# Designing a minibinder against an acylphosphatase

The target is an acylphosphatase, a small enzyme that hydrolyzes acyl phosphates, from an unclassified Candidatus Riflebacteria bacterium.

Target sequence: MAENELIRIRLLVRGRVQGVGFRRFVWRVAQSLPIGGWVKNQPEGSVEIEACGAIGHIGHFISDVRAGSFLSRVDEIEELRREKLNQMPDAVFEIR

Starting binder, a helical protein of 84 residues: SKERIKIVIEHLEKLIKTVKDKKLKKIFEKILKVFKKIYKGDSGETKKLIKEAKDLLDEAKKLAKNDKQYREKAMAIKDVLYDN

A model of the two together, with the target as the first chain:
């Protein structure tokens, strides 16, 4: 039931996540899933992510992002907001 | 910045100590040398050194074959080169 539902989620990732290739790692995770959105560095050292897709795919995306890459350390992922979508946006996943 | 390159160097030094395959170890040692040159900051050569590092990291991925952990570590190191 909820696994098929389309959502847009906004996340804030804290840890050693800037300057270590983390945005490209997030982008690579997104390429393996039918999700769109973006990833962006924030001035205070965190990384902000928007992800759009089926709840099941978003769950896999978050799990992989939480595990992090070799050089990164993900300390916390905060959900900033979530909203239902009626249709998948015509979007790719991009690094901002 | 030099801080991101320093992080790569530190992780590479630790990684190399764990590698048992002799060919893979030699490739990571070459990569470490290139990152150390980038860290010294001879800016006239930085583009060439980045290309060399990317090529060596691709070779490391091939040598890792089905050893997923070393393949993923090579990919993560290569990702740093795209942040700049």
């Amino acid at each position: 039931m909820a696994e098929n539902e389309l959502i847009r989620i906004r996340l804030l990732v804290r840890g050693r996540v800037q300057g270590v290739g983390f945005r490209r790692f997030v982008w690579r995770v997104a390429q393996s899933l039918p999700i769109g959105g973006w990833v962006k560095n924030q001035p205070e050292g965190s990384v902000e992510i928007e992800a759009c897709g089926a709840i099941g795919h978003i769950g896999h995306f978050i799990s992989d992002v939480r595990a992090g890459s070799f050089l990164s350390r993900v300390d916390e992922i905060e959900e900033l907001r979530r909203e239902k979508l009626n249709q998948m946006p015509d979007a790719v996943f991009e690094i901002r | 910045s030099k801080e991101r390159i320093k992080i790569v160097i530190e992780h590479l030094e630790k990684l190399i100590k764990t590698v048992k395959d002799k060919k893979l170890k030699k490739i990571f040692e070459k990569i470490l040398k290139v990152f150390k040159k980038i860290y010294k900051g001879d800016s006239g050569e930085t583009k060439k050194l980045i290309k060399e590092a990317k090529d060596l990291l691709d070779e490391a991925k091939k040598l890792a074959k089905n050893d997923k952990q070393y393949r993923e570590k090579a990919m993560a190191i290569k990702d740093v080169l795209y942040d700049n």

The target's site includes a loop running from Gln18 to Gly21, a helix carrying Arg23, Arg24 and Arg28, a second loop with Phe70 and Leu71, and Arg16 on a strand. The binder meets it with helices 1 and 4.

Every structure and outcome here is a computational prediction, and none has been measured experimentally. Mutations always refer to the binder, and each variant is built on and compared with the working design, the best one so far.

## p.Thr46Ile

What does isoleucine do in place of Thr46 on helix 3?

Prediction: The variant scores about level with the starting design, which stays in place. Neither side chain keeps in contact with the target, so this swap has no obvious way to alter the interface.

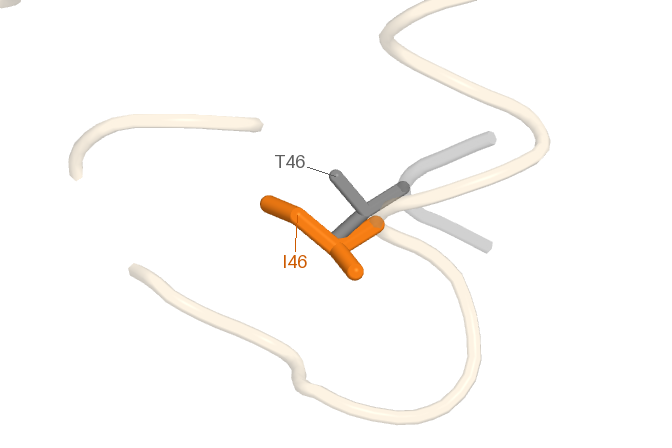
Close-up of p.Thr46Ile, with the old side chain gray and the new one orange; target residues, blue in these views, are too distant to appear here. Dashes in these pictures mark polar contacts in a single prediction; only those that persist from model to model count as bonds in the text.

## p.Ala76Arg

How does arginine fare in place of Ala76 on helix 4?

Prediction: It is predicted to weaken binding severely. Alanine rests against the target's Phe70, whereas the arginine variant cannot be placed reliably on the target. A long, charged side chain probably does not fit where a methyl group did.

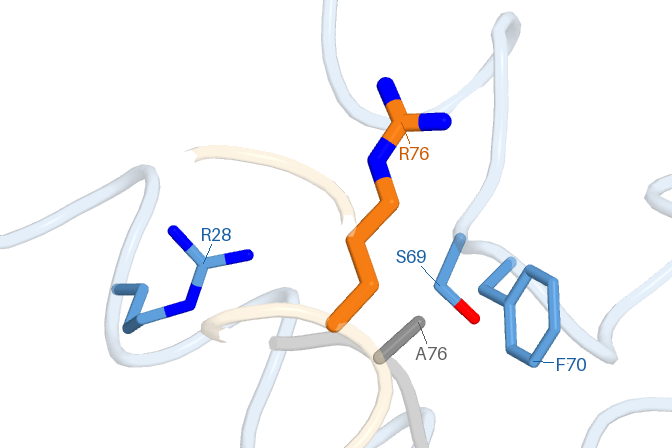
p.Ala76Arg with the target's Arg28, Ser69 and Phe70.

## p.Ala76Ser

What about serine at the same position?

Prediction: The predicted effect is positive, and this becomes the working design. Serine touches the target's Phe70 just as alanine did. It stays small while adding a hydroxyl that may suit the neighboring loop backbone, although no new contact appears to confirm that.

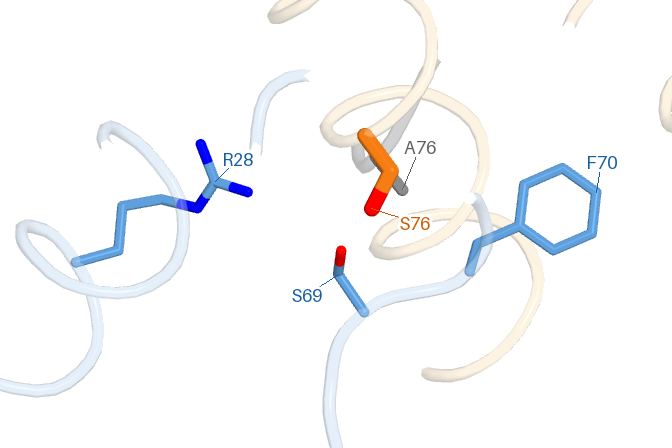
p.Ala76Ser beside target residues Arg28, Ser69 and Phe70.

## p.Arg4Glu

What happens when the charge of Arg4, on helix 1, is reversed?

Prediction: The mutation is predicted to impair binding. Glutamate still meets the target's Gly19, but the binder's Leu15 loses touch with Phe70. A small shift of helix 1 could be responsible. An acid evidently does not suit every position facing this arginine-rich site.

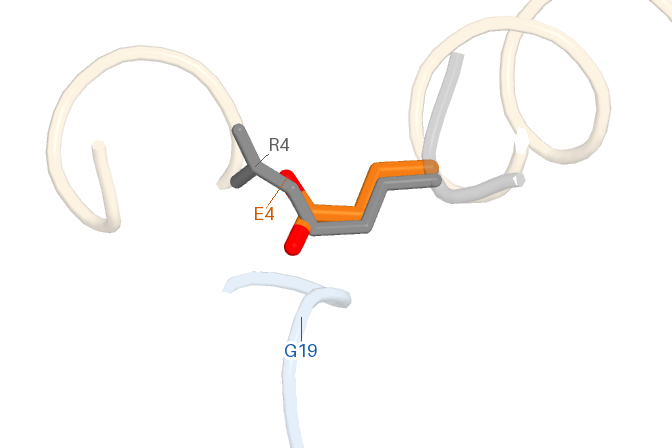
p.Arg4Glu next to the target's Gly19.

## p.His11Lys

How does lysine compare with His11 on helix 1?

Prediction: It scores below the working design. Both residues lie against the target's Phe70 and Leu71, but lysine brings a positive charge close to Arg16. Repulsion is a plausible cost, as is losing the flat histidine ring from a hydrophobic patch.

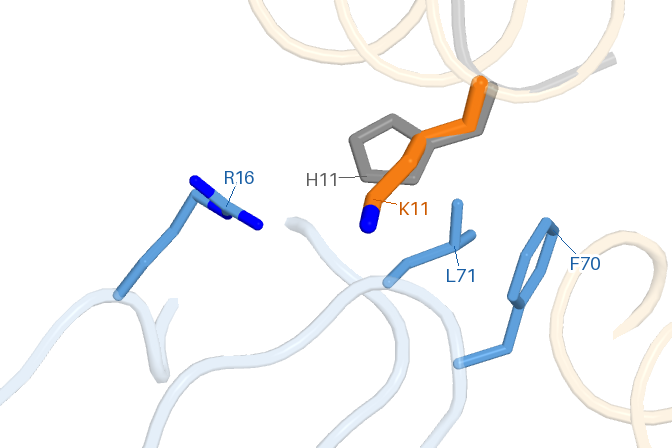
p.His11Lys among target residues Arg16, Phe70 and Leu71.

## p.Met75Gln

What follows from replacing Met75 on helix 4 with glutamine?

Prediction: The change is predicted to stabilize the complex, and it joins Ser76 in the working design. Both side chains contact the target's Arg28, and a neutral amide of similar length may be a better neighbor for that charged group. Farther along, the binder's Asp83 gains a hydrogen bond to the backbone of the target's Gly19.

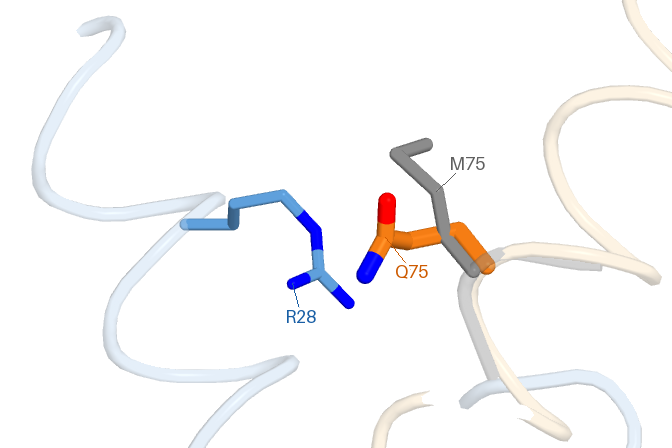
p.Met75Gln alongside the target's Arg28.

## p.Val8Leu

What does leucine do in place of Val8 on helix 1?

Prediction: The predicted effect is negative. Valine only grazes the target's Leu71, and the larger leucine does no more. The contacts leave the decline unexplained.

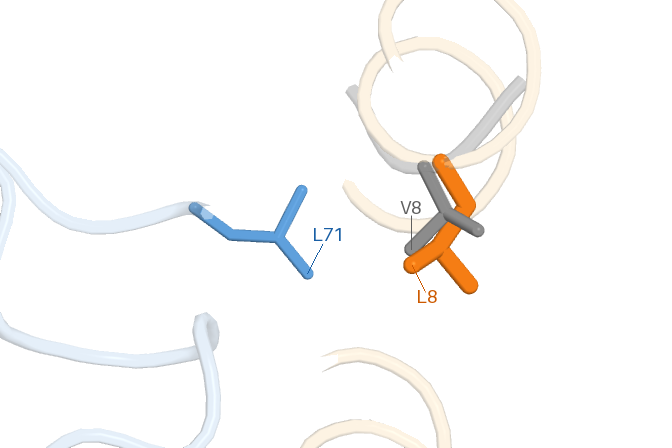
p.Val8Leu near the target's Leu71.

## p.Leu15Ile

Does it matter whether position 15 on helix 1 is leucine or its isomer?

Prediction: Isoleucine is predicted to weaken binding. It keeps the contact with the target's Phe70. Elsewhere, the binder's Ser76 gains a hydrogen bond to the Phe70 backbone, while Asp83 loses its bond to Gly19. Branching closer to the main chain may nudge the binder into a less favorable position.

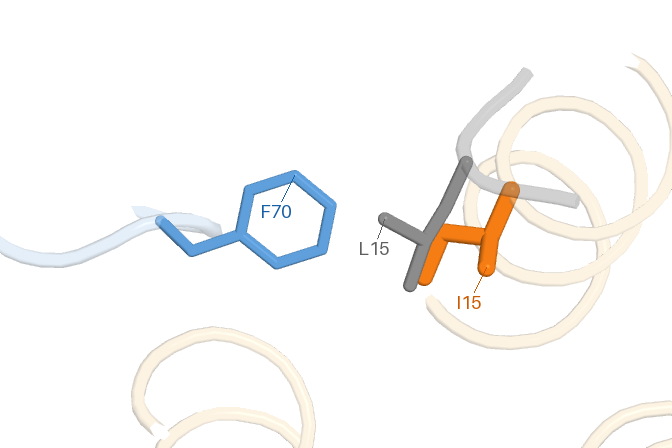
p.Leu15Ile against the target's Phe70.

## p.Asp79Arg, p.Tyr82Trp and p.Asp83Trp

What happens with an arginine and two tryptophans near the end of helix 4?

Prediction: The variant scores far below the working design, and its position on the target becomes uncertain. Before the change, Asp79 forms a salt bridge with the target's Arg28, and Tyr82 leans on Arg24. Asp83 pairs with Arg23 and hydrogen-bonds to the backbone of Gly19 and Gly21. Trading both acids for bulky groups, one of them positive, probably ruins this match, though the individual effects cannot be separated.

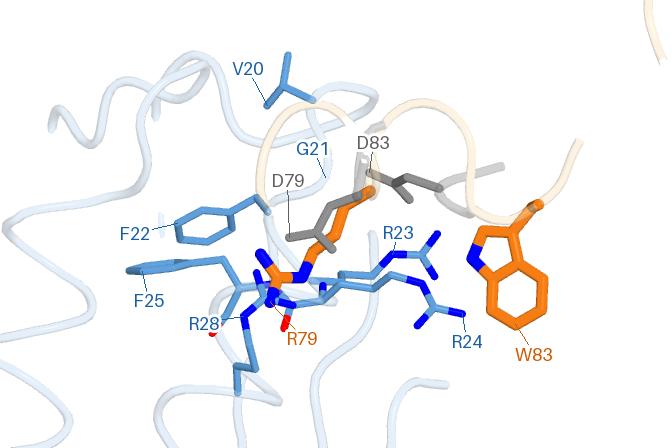
p.Asp79Arg and p.Asp83Trp laid onto the earlier design's pose, with target residues including Gly21, Arg23, Arg24 and Arg28.

## p.Val8Asn

How does polar asparagine fare at position 8?

Prediction: It is predicted to destabilize the complex greatly. Like valine, it only brushes the target's Leu71, and the binder's Ser76 even gains hydrogen bonds to the backbone of Phe70 and Leu71. These contacts do not explain the loss. Asparagine is a poor helix former, so the cost may lie within the binder itself.

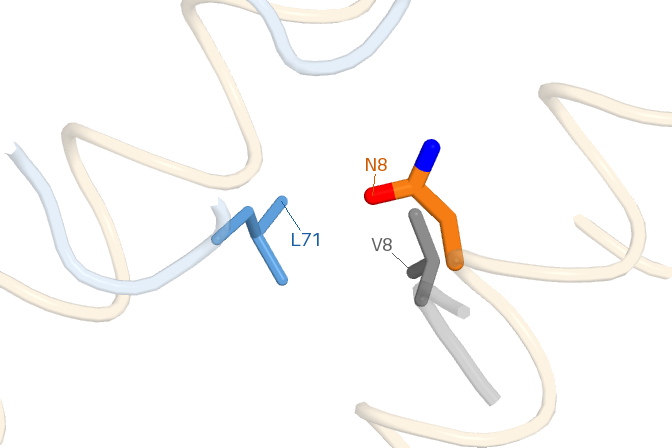
p.Val8Asn near the target's Leu71.

## p.Tyr82Leu

What changes when leucine replaces Tyr82 on helix 4?

Prediction: The predicted effect is about neutral, so tyrosine stays. Leucine also rests against the target's Arg24, suggesting that an aromatic ring is optional here. The binder's Asp83 loses its hydrogen bonds to Gly19 and Gly21 without a clear penalty, a warning against explaining outcomes by those bonds alone.

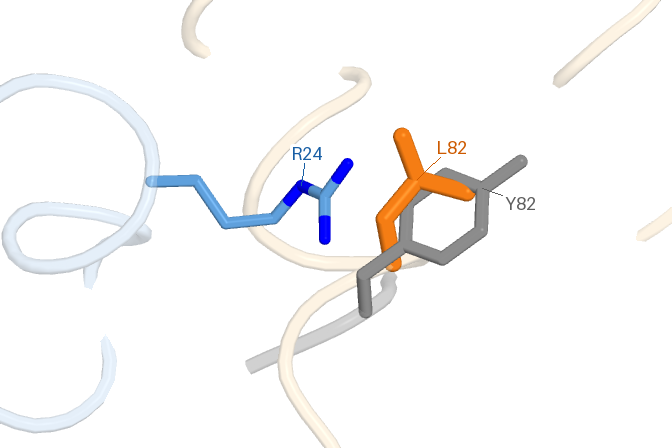
p.Tyr82Leu beside the target's Arg24.

## p.His11Glu, p.Lys73Met and p.Tyr82Asp

What is the result of acids at positions 11 and 82, with methionine at 73 on helix 4?

Prediction: The combination is predicted to impair binding heavily. Glu11 forms a salt bridge with the target's Arg16 and keeps Leu71, while Met73 and Asp82 retain their predecessors' contacts with Phe70 and Arg24. The binder's Ser76 gains a hydrogen bond to the Phe70 backbone and a contact with Leu71.

However, binder positions 11, 15 and 77 all let go of Phe70, and Asp83 loses its bond to Gly19. Uncovering the phenylalanine may outweigh the new salt bridge, but no single mutation can be blamed.

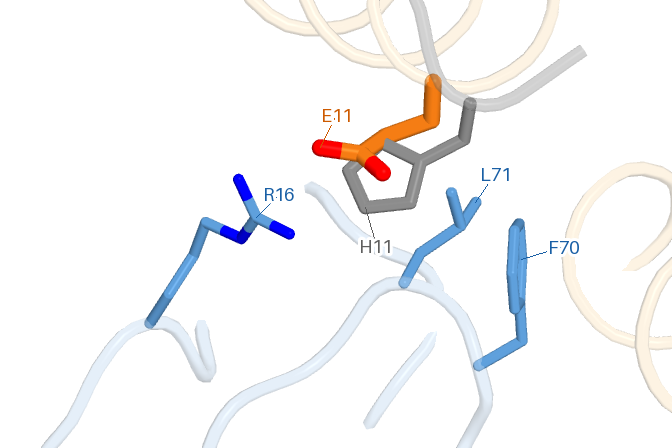
p.His11Glu with target residues Arg16, Phe70 and Leu71.

## p.Lys73Phe, p.Asp79Glu and p.Asp83Thr

How does helix 4 respond to an aromatic ring, a longer acid and a threonine together?

Prediction: The predicted effect is strongly negative, with no dependable binding arrangement. The mutations alter Lys73's contact with the target's Phe70, lengthen the partner of Arg28 and remove the charge that pairs with Arg23. Any could contribute, although both this variant and the other unplaceable triple mutant change Asp79 and Asp83.

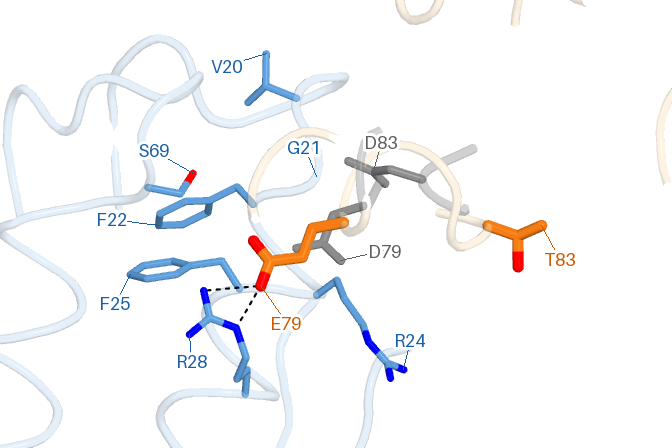
p.Asp79Glu and p.Asp83Thr with target residues including Gly21, Arg24 and Arg28.

## p.Arg4Met, p.Val8Trp and p.Val80Ile

What do these hydrophobic substitutions across helices 1 and 4 do?

Prediction: The variant scores below the working design. Met4 keeps the contact with the target's Gly19, Trp8 hydrogen-bonds to that residue's backbone, and Ile80 reaches Leu71 as well as Val20. Meanwhile, the binder's Asp83 loses its bond to Gly19. The added bulk may crowd this loop, but the mutations are only assessed together.

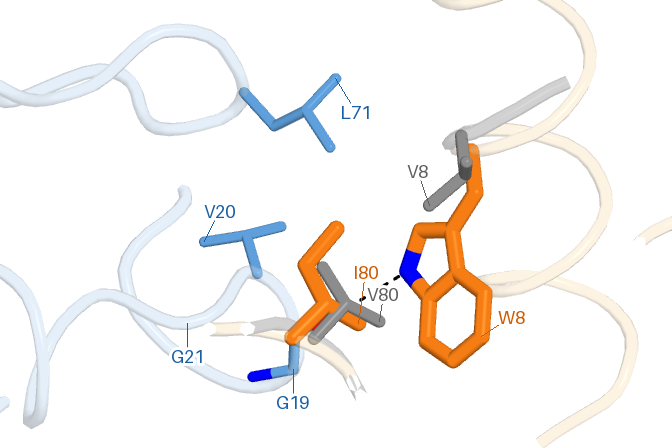
p.Val8Trp and p.Val80Ile with the target's Gly19, Val20, Gly21 and Leu71.

## p.Gln75Tyr

How does tyrosine compare with glutamine at position 75?

Prediction: It is predicted to weaken binding sharply. Tyrosine still contacts the target's Arg28, so the contacts offer no explanation. Aromatic rings often stack well with arginine, but this spot may need something slimmer and more flexible.

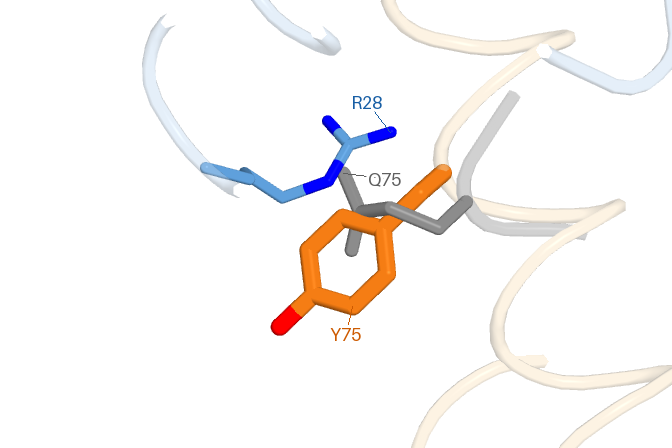
p.Gln75Tyr alongside the target's Arg28.

## p.Gln75Lys

And what does lysine do there?

Prediction: The predicted effect is large and negative. Lysine retains only a glancing contact with the target's Arg28, as one might expect of like charges. The binder's Leu15 also leaves Phe70, and Asp83 loses its bond to Gly19. Position 75 appears to need a side chain that is both slender and free of positive charge.

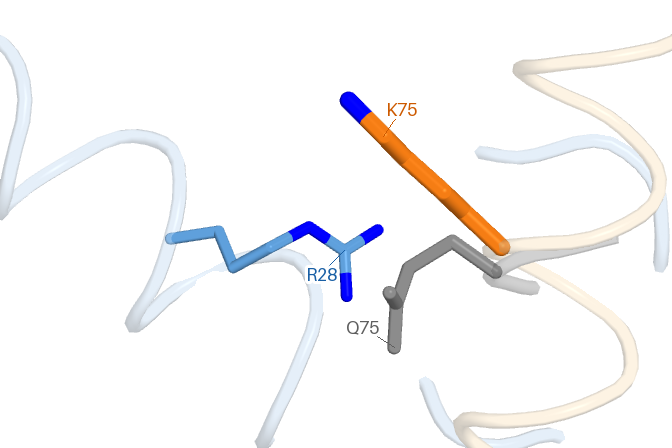
p.Gln75Lys near the target's Arg28.

## p.Arg4Ile, p.Ile7Leu and p.Glu10Asp

What comes of changing these helix 1 positions together?

Prediction: The set is predicted to strengthen binding, and it all enters the working design. Ile7 has been only skimming the target's Arg16, Val20 and Leu71, whereas Leu7 settles against Arg16. Ile4 lightly touches Gln18 and Gly19, a looser contact than Arg4 had with Gly19. Position 10 makes no lasting target contact either way, and the binder's Asp83 stops nestling against Gly21.

Better packing at Arg16 and less positive charge facing a basic site are both plausible reasons, but the credit belongs to the group.

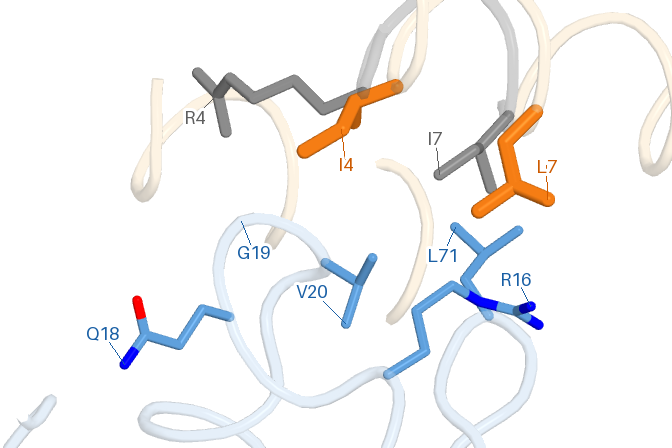
p.Arg4Ile and p.Ile7Leu with target residues Arg16, Gln18, Gly19, Val20 and Leu71.

## p.Ile4Val, p.Ser76Ala and p.Asp79Glu

What happens when these positions each receive a close chemical relative?

Prediction: The variant scores far below the working design, which is kept. Val4 sits more firmly on the target's Gly19, Ala76 still meets Phe70, and Glu79 preserves the contacts with Gly21 and Arg24 and the salt bridge to Arg28. The binder's Asp83 regains its close contact with Gly21.

Nothing here explains so large a drop. Reversing the favorable serine substitution probably contributes, and the longer acid may fit less well, but its effect is never isolated.

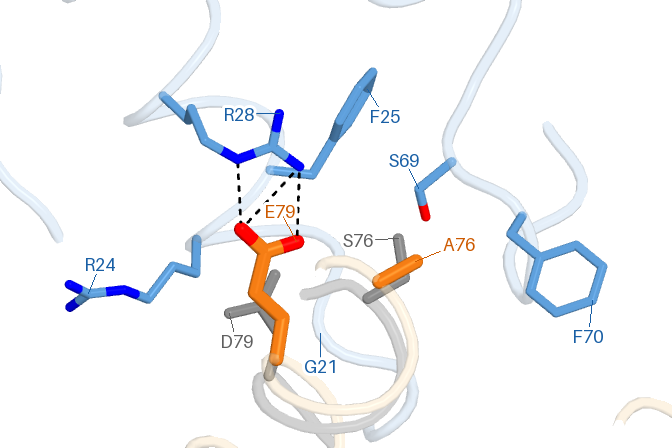
p.Ser76Ala and p.Asp79Glu with target residues including Gly21, Arg24, Arg28 and Phe70.

## The resulting design

The best design carries p.Arg4Ile, p.Ile7Leu, p.Glu10Asp, p.Met75Gln and p.Ala76Ser. It scores far above the starting binder, and its interface is predicted with confidence.

Final sequence: SKEIIKLVIDHLEKLIKTVKDKKLKKIFEKILKVFKKIYKGDSGETKKLIKEAKDLLDEAKKLAKNDKQYREKAQSIKDVLYDN

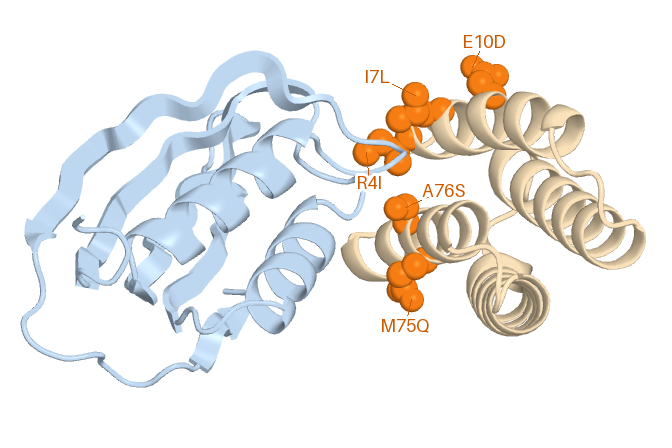
The whole final complex, with the target pale blue, the binder pale orange and the side chains that differ from the start as orange spheres.

## What this target wants from a binder

The predictions favor a close fit around the target's Phe70, supplied by the binder's His11, Lys73, Ser76 and Ile77. Position 76 does best with a small, polar side chain. His11 also covers Leu71, while the hydrophobic Val80 and Leu7 meet the target's Val20 and Arg16, respectively.

Facing the target's arginine-rich helix, the predictions favor keeping short acids: Asp79 pairs with Arg28, and Asp83 pairs with Arg23 while hydrogen-bonding to the backbone of Val20 and Gly21. Neither is changed alone, so their individual importance is inferred. The binder's terminal Asn84 adds a hydrogen bond to the Gly19 backbone. Slender, neutral glutamine is preferred at position 75 beside Arg28, and either tyrosine or leucine serves at 82 against Arg24.

The predictions argue against positive charge at binder positions 11, 75 and 76, a bulky ring at 75, glutamate at 4, and the tested replacements for Val8 and Leu15. They also discourage chasing contacts for their own sake, since several variants gain a hydrogen bond or salt bridge and are still predicted to bind less well.